The target is a YolD-like family protein from Chengkuizengella sediminis. Its binding site combines a helix face with neighbouring loop and strand residues, mixing hydrophobic and polar groups.

Target sequence: MILPEHKERINDYQYERDRKTKPVLAEEEVNVISQQLSDSILSESEITVELFRAFGQNAFKTGTVIKIDTQLSQIRLEHEDEYEWIKFDDIVGVS

The starting design is a 92-residue helical minibinder: HNHQERERRRQIIQLLLNIIINIIKAIMAKLENGGSKSKAIKMAEYVREMLEDVKEEMEENEEEEDEEEAKKLRKLYENALDLLKELMKELQ

Predicted starting complex, target first:
């Protein structure tokens, strides 16, 4: 065994090698996401947004889109009297 | 050079314009089916402000876009503006 570390992950350097790259969305995916966000605003219905995570699995947040901030390019997602602002740049899907 | 950053910015502008267009179309459809005029006026004003903000973002981005991509976004903006004008006429 000349490379004893090739079988094992070690500390933070191996963790950084697993860093994912944010996908570039196809135009059709952008259109679908825009439709789903629009439907949430218009129908006051809950949706689940998929958020890119550089490490581990992507996050999923459920709520109703109640506001869009165009200058900061983010949506306000509200669920059970709590809210959070989510950047469009982090959104990779809606369901 | 930040090609990927400009492409993401272009996609965000496109996404916002699509949302604006979808909302305007939905307001017009609700009005045709007897929906609340008061609610439609509030949403139309909100969308108008969004469209003004997106126009500023689009114009800032155009200075660094190639001519063909800038033309696509401008055409999408003009479509949104035409729909907004049609909606405002219906709300009179």
């Amino acid at each position: 065994m000349i490379l004893p570390e090739h079988k094992e992950r070690i500390n933070d350097y191996q963790y950084e090698r697993d860093r994912k790259t944010k996908p570039v969305l196809a135009e059709e995916e952008v259109n679908v996401i825009s439709q789903q966000l629009s439907d949430s605003i218009l129908s006051e219905s809950e949706i689940t947004v998929e958020l890119f995570r550089a490490f581990g699995q992507n996050a999923f947040k459920t709520g109703t889109v109640i506001k869009i901030d165009t200058q900061l390019s983010q949506i306000r997602l509200e669920h059970e009297d709590e809210y959070e602002w989510i950047k469009f740049d982090d959104i990779v899907g809606v369901s | 050079h930040n090609h990927q950053e400009r492409e993401r910015r272009r996609q965000i502008i496109q996404l916002l314009l699509n949302i604006i267009i979808n909302i305007i179309k939905a307001i017009m459809a609700k009005l045709e089916n007897g929906g609340s005029k008061s609610k439609a006026i509030k949403m139309a004003e909100y969308v108008r402000e969004m469209l003004e903000d997106v126009k500023e973002e689009m114009e800032e981005n155009e200075e660094e876009e190639d001519e063909e991509e800038a033309k696509k976004l401008r055409k999408l903006y003009e479509n949104a503006l035409d729909l907004l004008k049609e909606l405002m006429k219906e709300l009179q």

The binder's first helix lies along target residues Val30 to Leu42 and against Phe88 and Asp89, while its second reaches target Ile68 and Thr70. All structures and outcomes here come from computation, and none has been measured. Each mutant is compared with the best design so far, called the template, which stays in place unless a replacement is stated.

## Mutant 1

In the second helix, binder Asp53 hydrogen-bonds to target Thr70, which binder Val54 only grazes. How would you characterise the effect of D53E+V54S?

Neutral: predicted binding is about the same. Binder Glu53 keeps the hydrogen bond and rests against target Thr70 and Gln71, so the longer acid probably does much the same job.

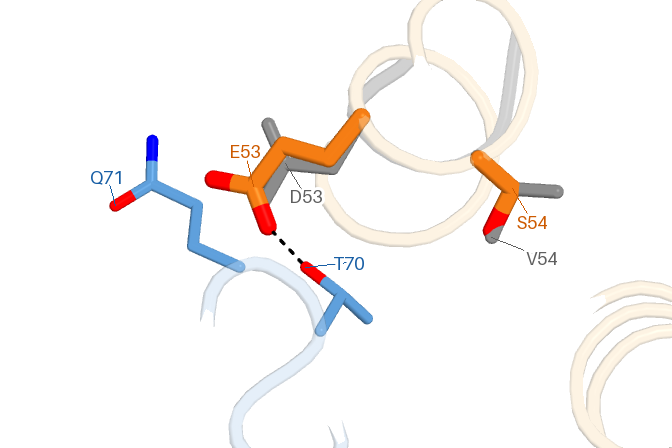
D53E+V54S beside target Thr70 and Gln71, with old side chains gray, new ones orange and target residues blue. Dashes in these pictures mark polar contacts in a single prediction; only those that persist from model to model count as bonds in the text.

## Mutant 2

In the first helix, binder Leu15 touches target Ile33, Ser34 and Phe88, binder Ile19 touches target Ser34, Leu37, Ile68 and Phe88, and binder Ile27 has no stable partner. Would L15I+I19S+I27T leave binding unaffected?

No, predicted binding rises, and this becomes the template. Binder Ile15 meets target Val30, Ile33 and Phe88, binder Ser19 hydrogen-bonds to the target's Ser34 backbone, and binder Arg8 gains bonds to the target backbone. These gains may outweigh the packing lost at position 19, though no single mutation can be credited.

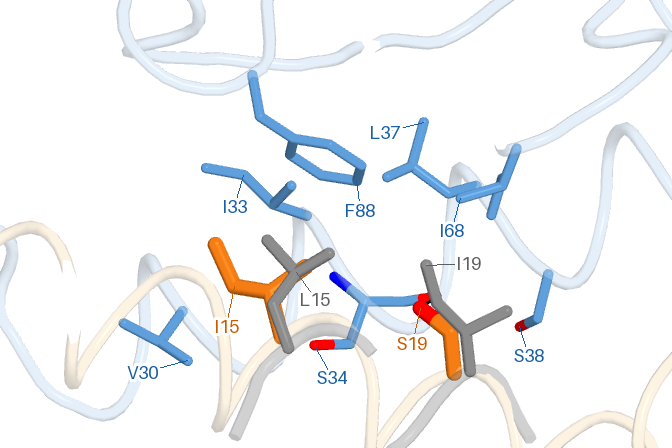
L15I+I19S near target Val30, Ile33, Ser34, Leu37 and Phe88.

## Mutant 3

Binder Gln11 hydrogen-bonds to the backbone of target Leu25, and binder Ile12 lies against target Phe88 and Asp89. What does Q11Y+I12N do to binding?

It weakens predicted binding. Binder Tyr11 bonds to the backbone of target Phe88 and Ile91 instead, while binder Arg8 loses its bonds there. The ring may displace the arginine, and polar asparagine probably suits target Phe88 less than isoleucine does.

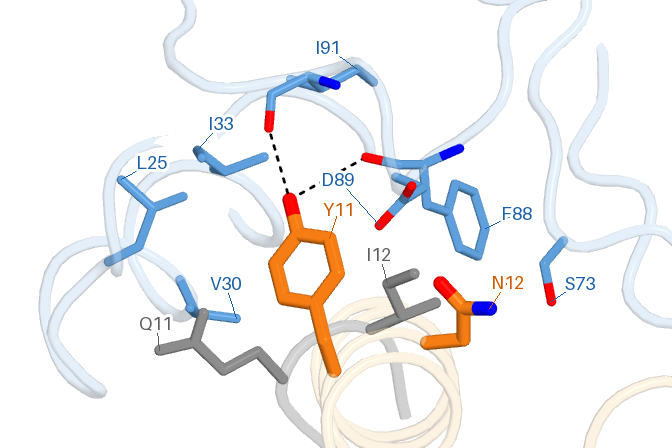
Q11Y+I12N with target Leu25, Phe88, Asp89 and Ile91.

## Mutant 4

Besides its hydrogen bond, binder Gln11 touches target Leu25 and Val30, while binder Ile23 meets target Ser38, Ile41 and Leu42. After Q11N+I23L, does the binder bind more or less avidly?

More avidly, the prediction says, and both mutations are carried forward. Binder Asn11 keeps the bond to target Leu25, and binder Leu23 keeps the same partners. A shorter amide or different branching may fit more comfortably, but the contacts do not explain the gain.

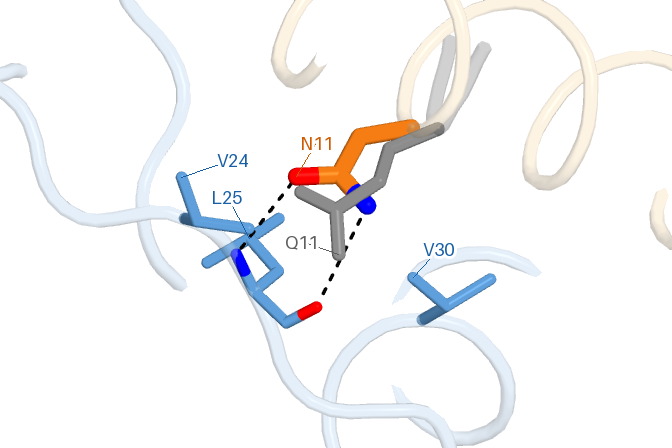
Q11N beside target Val24, Leu25 and Val30.

## Mutant 5

Binder Ser19 now only skims the target, and binder Asp53 hydrogen-bonds to target Thr70. Would S19I+D53E make a stronger or weaker binder?

Stronger, as modelled, and it becomes the template. Binder Ile19 again nestles among target Ser34, Leu37, Ile68 and Phe88, while binder Glu53 touches target Thr70 and Gln71 without the hydrogen bond. Refilling the hydrophobic patch is the likelier cause, although neither mutation is tried alone.

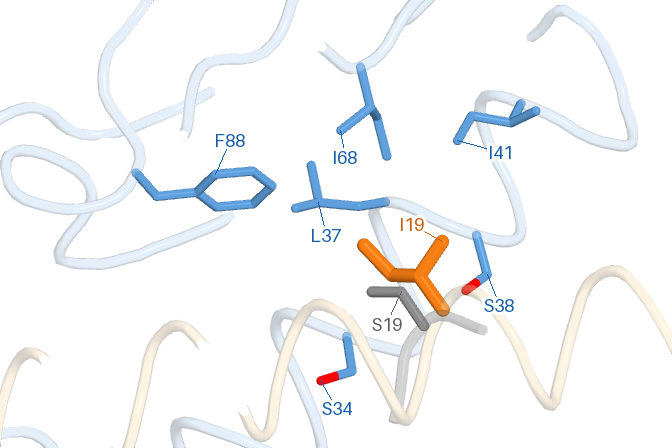
S19I among target Ser34, Leu37, Ile68 and Phe88.

## Mutant 6

Binder Ile12 contacts target Phe88 and Asp89, binder Gln14 meets target Val30, and binder Leu23 covers target Ile41 and Leu42. How would you characterise I12W+Q14F+L23H?

Very unfavourable: predicted binding suffers greatly. Binder Trp12 reaches more target residues, including Ile68 and Ser73, but binder Arg8 loses its salt bridge to target Asp89. Tryptophan's bulk may shift the helix, and histidine is probably too polar for its hydrophobic neighbours.

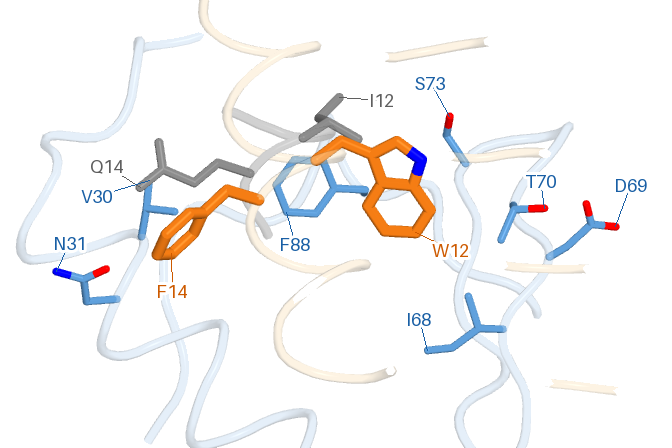
I12W+Q14F with target Val30, Asn31, Ile68, Ser73 and Phe88.

## Mutant 7

Binder Gln14 rests on target Val30, and binder Asn18 hydrogen-bonds to target Ser34. Is it true that Q14M+N18T leaves binding unaffected?

No, computed binding drops. Binder Met14 adds contact with target Glu27, but binder Thr18 touches target Ser34 without bonding to it. Threonine may be too short to replace the amide.

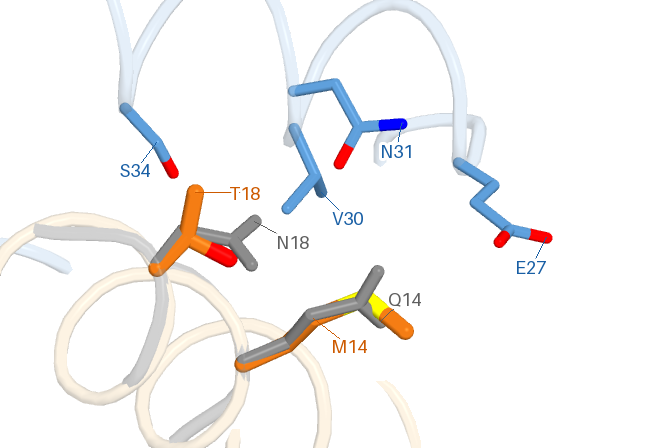
Q14M+N18T near target Glu27, Val30, Asn31 and Ser34.

## Mutant 8

Binder Glu7 touches target Val24, binder Ile15 meets target Phe88, and binder Glu53 lies along target Thr70 and Gln71. What does E7V+I15L+E53Y do to binding?

It weakens binding in the model. Binder Leu15 gains neighbours and binder Tyr53 bonds to the target's Gln71 backbone, yet binder Ile19 parts from target Phe88. The new contacts may come at the expense of better ones.

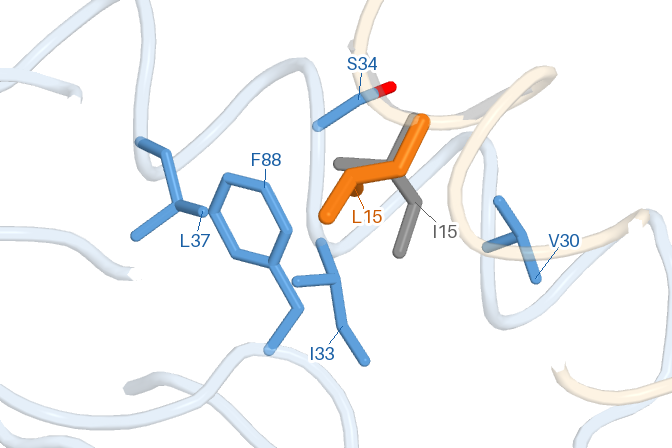
I15L among target Val30, Ile33, Ser34 and Phe88.

## Mutant 9

Binder Arg8 forms a salt bridge with target Asp89 and bonds to the target's Lys22 backbone, while binder Glu57 brushes target Gln71. Would you call R8Q+E57D a stronger or weaker binder?

Weaker, by prediction. Binder Gln8 makes only a hydrogen bond to the backbone of target Asp89. Since position 57 hardly engages the target, losing arginine's charge and reach is the probable cause.

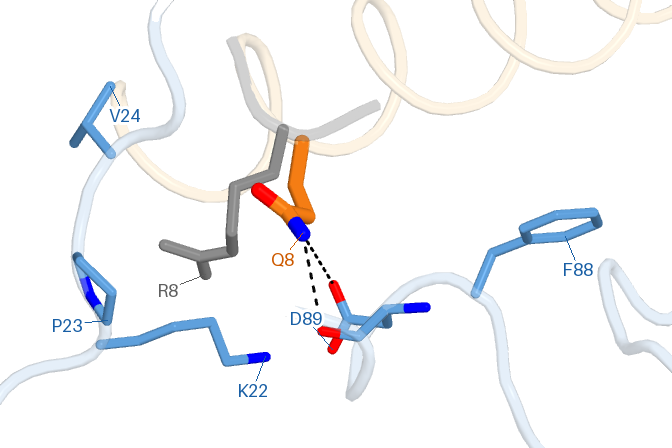
R8Q with target Lys22, Val24 and Asp89.

## Mutant 10

Binder Ile15 touches target Phe88, and binder Tyr46, in the second helix, bonds to the backbone of target Ile68. After I15M+Y46H, is binding more or less avid?

Apparently neither: predicted binding looks unchanged. Binder Met15 adds target Val30 and Ile33, whereas binder His46 makes no lasting contact. A gain may offset a loss, or both may matter little.

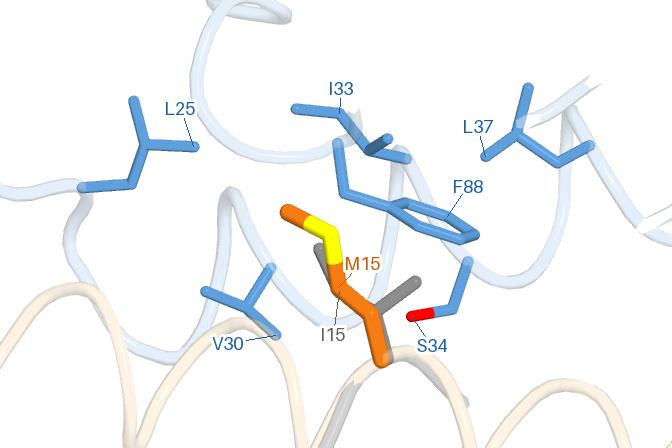
I15M near target Val30, Ile33 and Phe88.

## Mutant 11

Binder Ile19 and Leu23 together cover target Leu37, Ile41, Leu42, Ile68 and Phe88, and binder Glu53 meets target Thr70 and Gln71. How would you characterise I19G+L23Y+E53Q?

Very unfavourable: expected binding falls sharply. No reliable bound arrangement emerges, so new contacts cannot be described. Glycine removes a hydrophobic side chain and tends to destabilise helices, making it a plausible culprit, though tyrosine may also crowd the site.

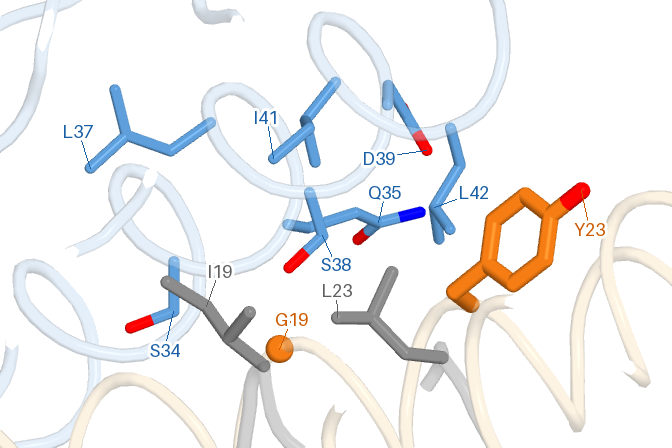
I19G+L23Y with target Ser34, Leu37, Ser38, Ile41 and Leu42.

## Mutant 12

Near the start of the first helix, binder Gln4 touches target Val24, while binder Glu5 has no regular partner. Would Q4R+E5A leave binding unaffected?

Yes, essentially, according to the prediction. Binder Arg4 bonds to the backbone of target Lys22 as binder Arg8 lets go of it, which looks like an even exchange.

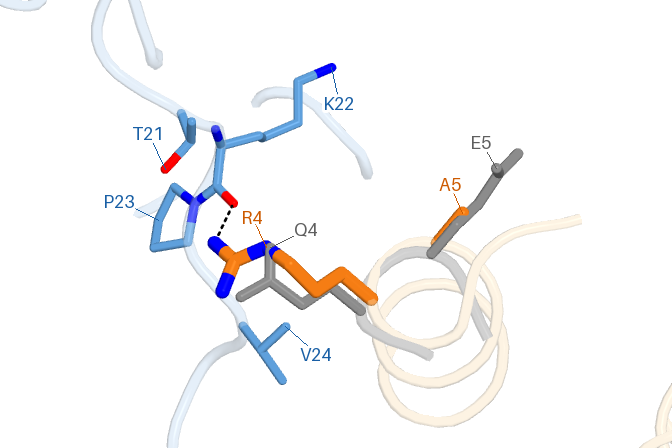
Q4R+E5A beside target Lys22, Pro23 and Val24.

## Mutant 13

Binder Gln14 touches target Val30, binder Asn22 hydrogen-bonds to target Ser38, and binder Leu23 spans target Ile41 and Leu42. What does Q14E+N22Y+L23M do to binding?

It weakens modelled binding. Binder Glu14 sits near the like charge of target Glu27, binder Tyr22 lacks the hydrogen bond, and binder Met23 misses target Ile41. Any of these could contribute.

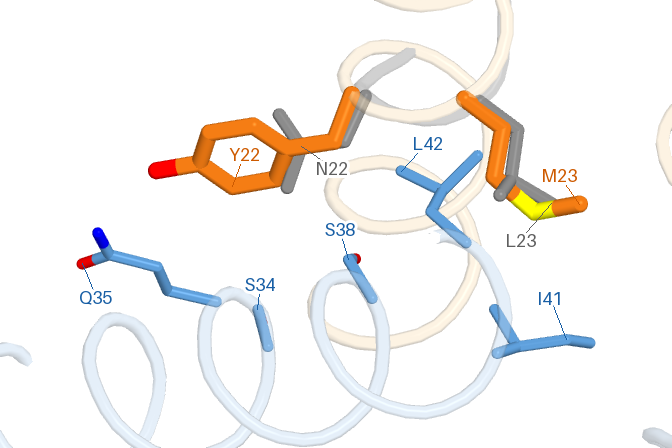
N22Y+L23M along target Gln35, Ser38, Ile41 and Leu42.

## Mutant 14

Binder Asn11 bonds to the target's Leu25 backbone, and binder Ala26 rests on target Leu42. After N11W+A26K, does the binder bind more or less avidly?

Far less avidly, the model suggests. Binder Lys26 gains a salt bridge to target Asp39, but binder Trp11 trades the backbone bond for packing that extends to target Phe88. Binder Gln4, Glu7 and Arg8 lose contacts with the target's Lys22–Val24 loop, so the ring may push this end of the helix away.

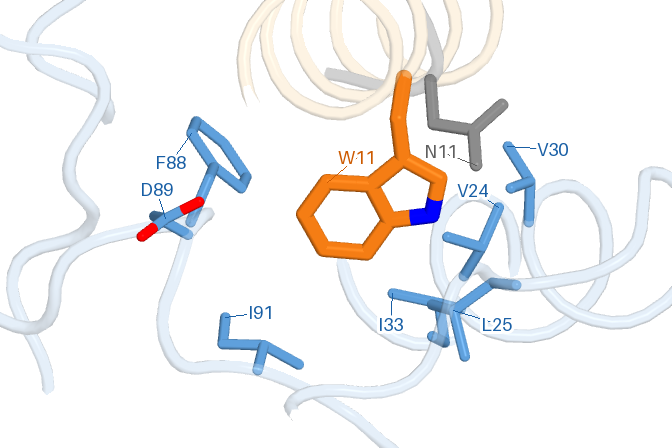
N11W among target Val24, Leu25, Val30, Phe88 and Asp89.

## Mutant 15

Binder Asn11 engages target Leu25 and Val30, while binder Lys30 and Glu57 merely graze target Leu42 and Gln71, respectively. Would N11Y+K30Q+E57L be a stronger or weaker binder?

Much weaker, as computed. Binder Tyr11 bonds to the backbone of target Phe88 and Ile91 instead of Leu25, and the same loop contacts vanish as with tryptophan. This again suggests that position 11 suits a large ring poorly.

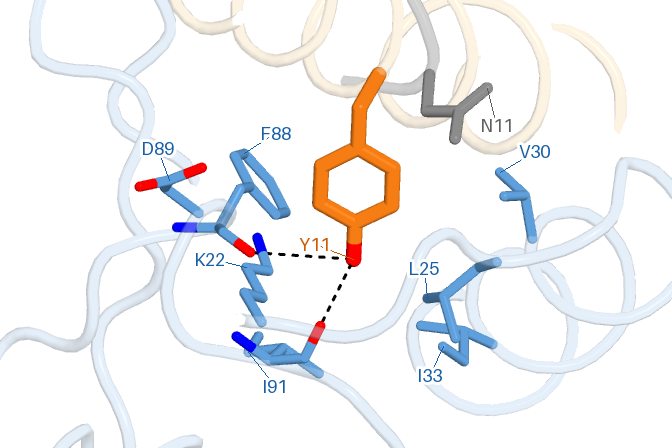
N11Y with target Lys22, Leu25, Phe88 and Ile91.

## Mutant 16

Binder Ile12 and Leu16 both lie against target Phe88, and binder Asn22 hydrogen-bonds to target Ser38. How would you characterise I12H+L16H+N22D?

Unfavourable: predicted binding suffers. Binder Asp22 keeps its bond, and the histidines add bonds to target Thr70, Ser73 and Asp89. However, binder Arg8 loses its salt bridge and binder Ile19 leaves target Phe88, so polar rings probably unsettle this hydrophobic cluster.

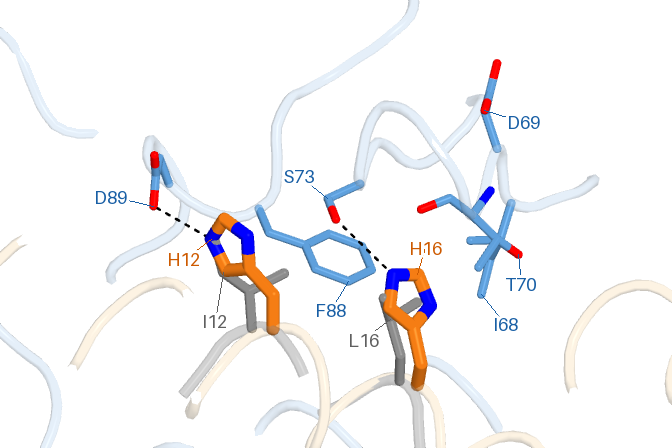
I12H+L16H near target Thr70, Ser73, Phe88 and Asp89.

## What this target wants

The best design is mutant 5, which differs from the start by Q11N+L15I+I23L+I27T+D53E and is predicted to bind far better.

Final sequence: HNHQERERRRNIIQILLNIIINLIKATMAKLENGGSKSKAIKMAEYVREMLEEVKEEMEENEEEEDEEEAKKLRKLYENALDLLKELMKELQ

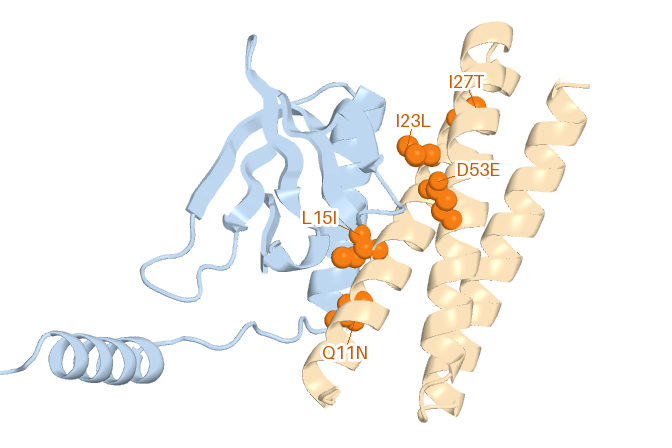
The final complex, with the target pale blue, the binder pale orange and side chains that differ from the start as orange spheres.

Because mutations always come in groups, preferences at single positions are inferences. The predictions favour an aliphatic stripe on the binder's first helix: Ile12, Ile15, Leu16 and Ile19 around target Phe88, then binder Leu23 against target Ile41 and Leu42. They also favour polar anchors, with binder Arg8 pairing with target Asp89, and binder asparagines 11, 18 and 22 bonding to the target's Leu25 backbone, Ser34 and Ser38, respectively. Binder positions 4, 5, 46 and 54 appear more tolerant.

The predictions argue against large rings at binder positions 11 and 12, polar replacements at 12 and 16, glycine at 19, and an acid at 14 beside target Glu27. Extra contacts do not appear to pay when they cost the salt bridge or the hold on the target's Lys22–Leu25 loop.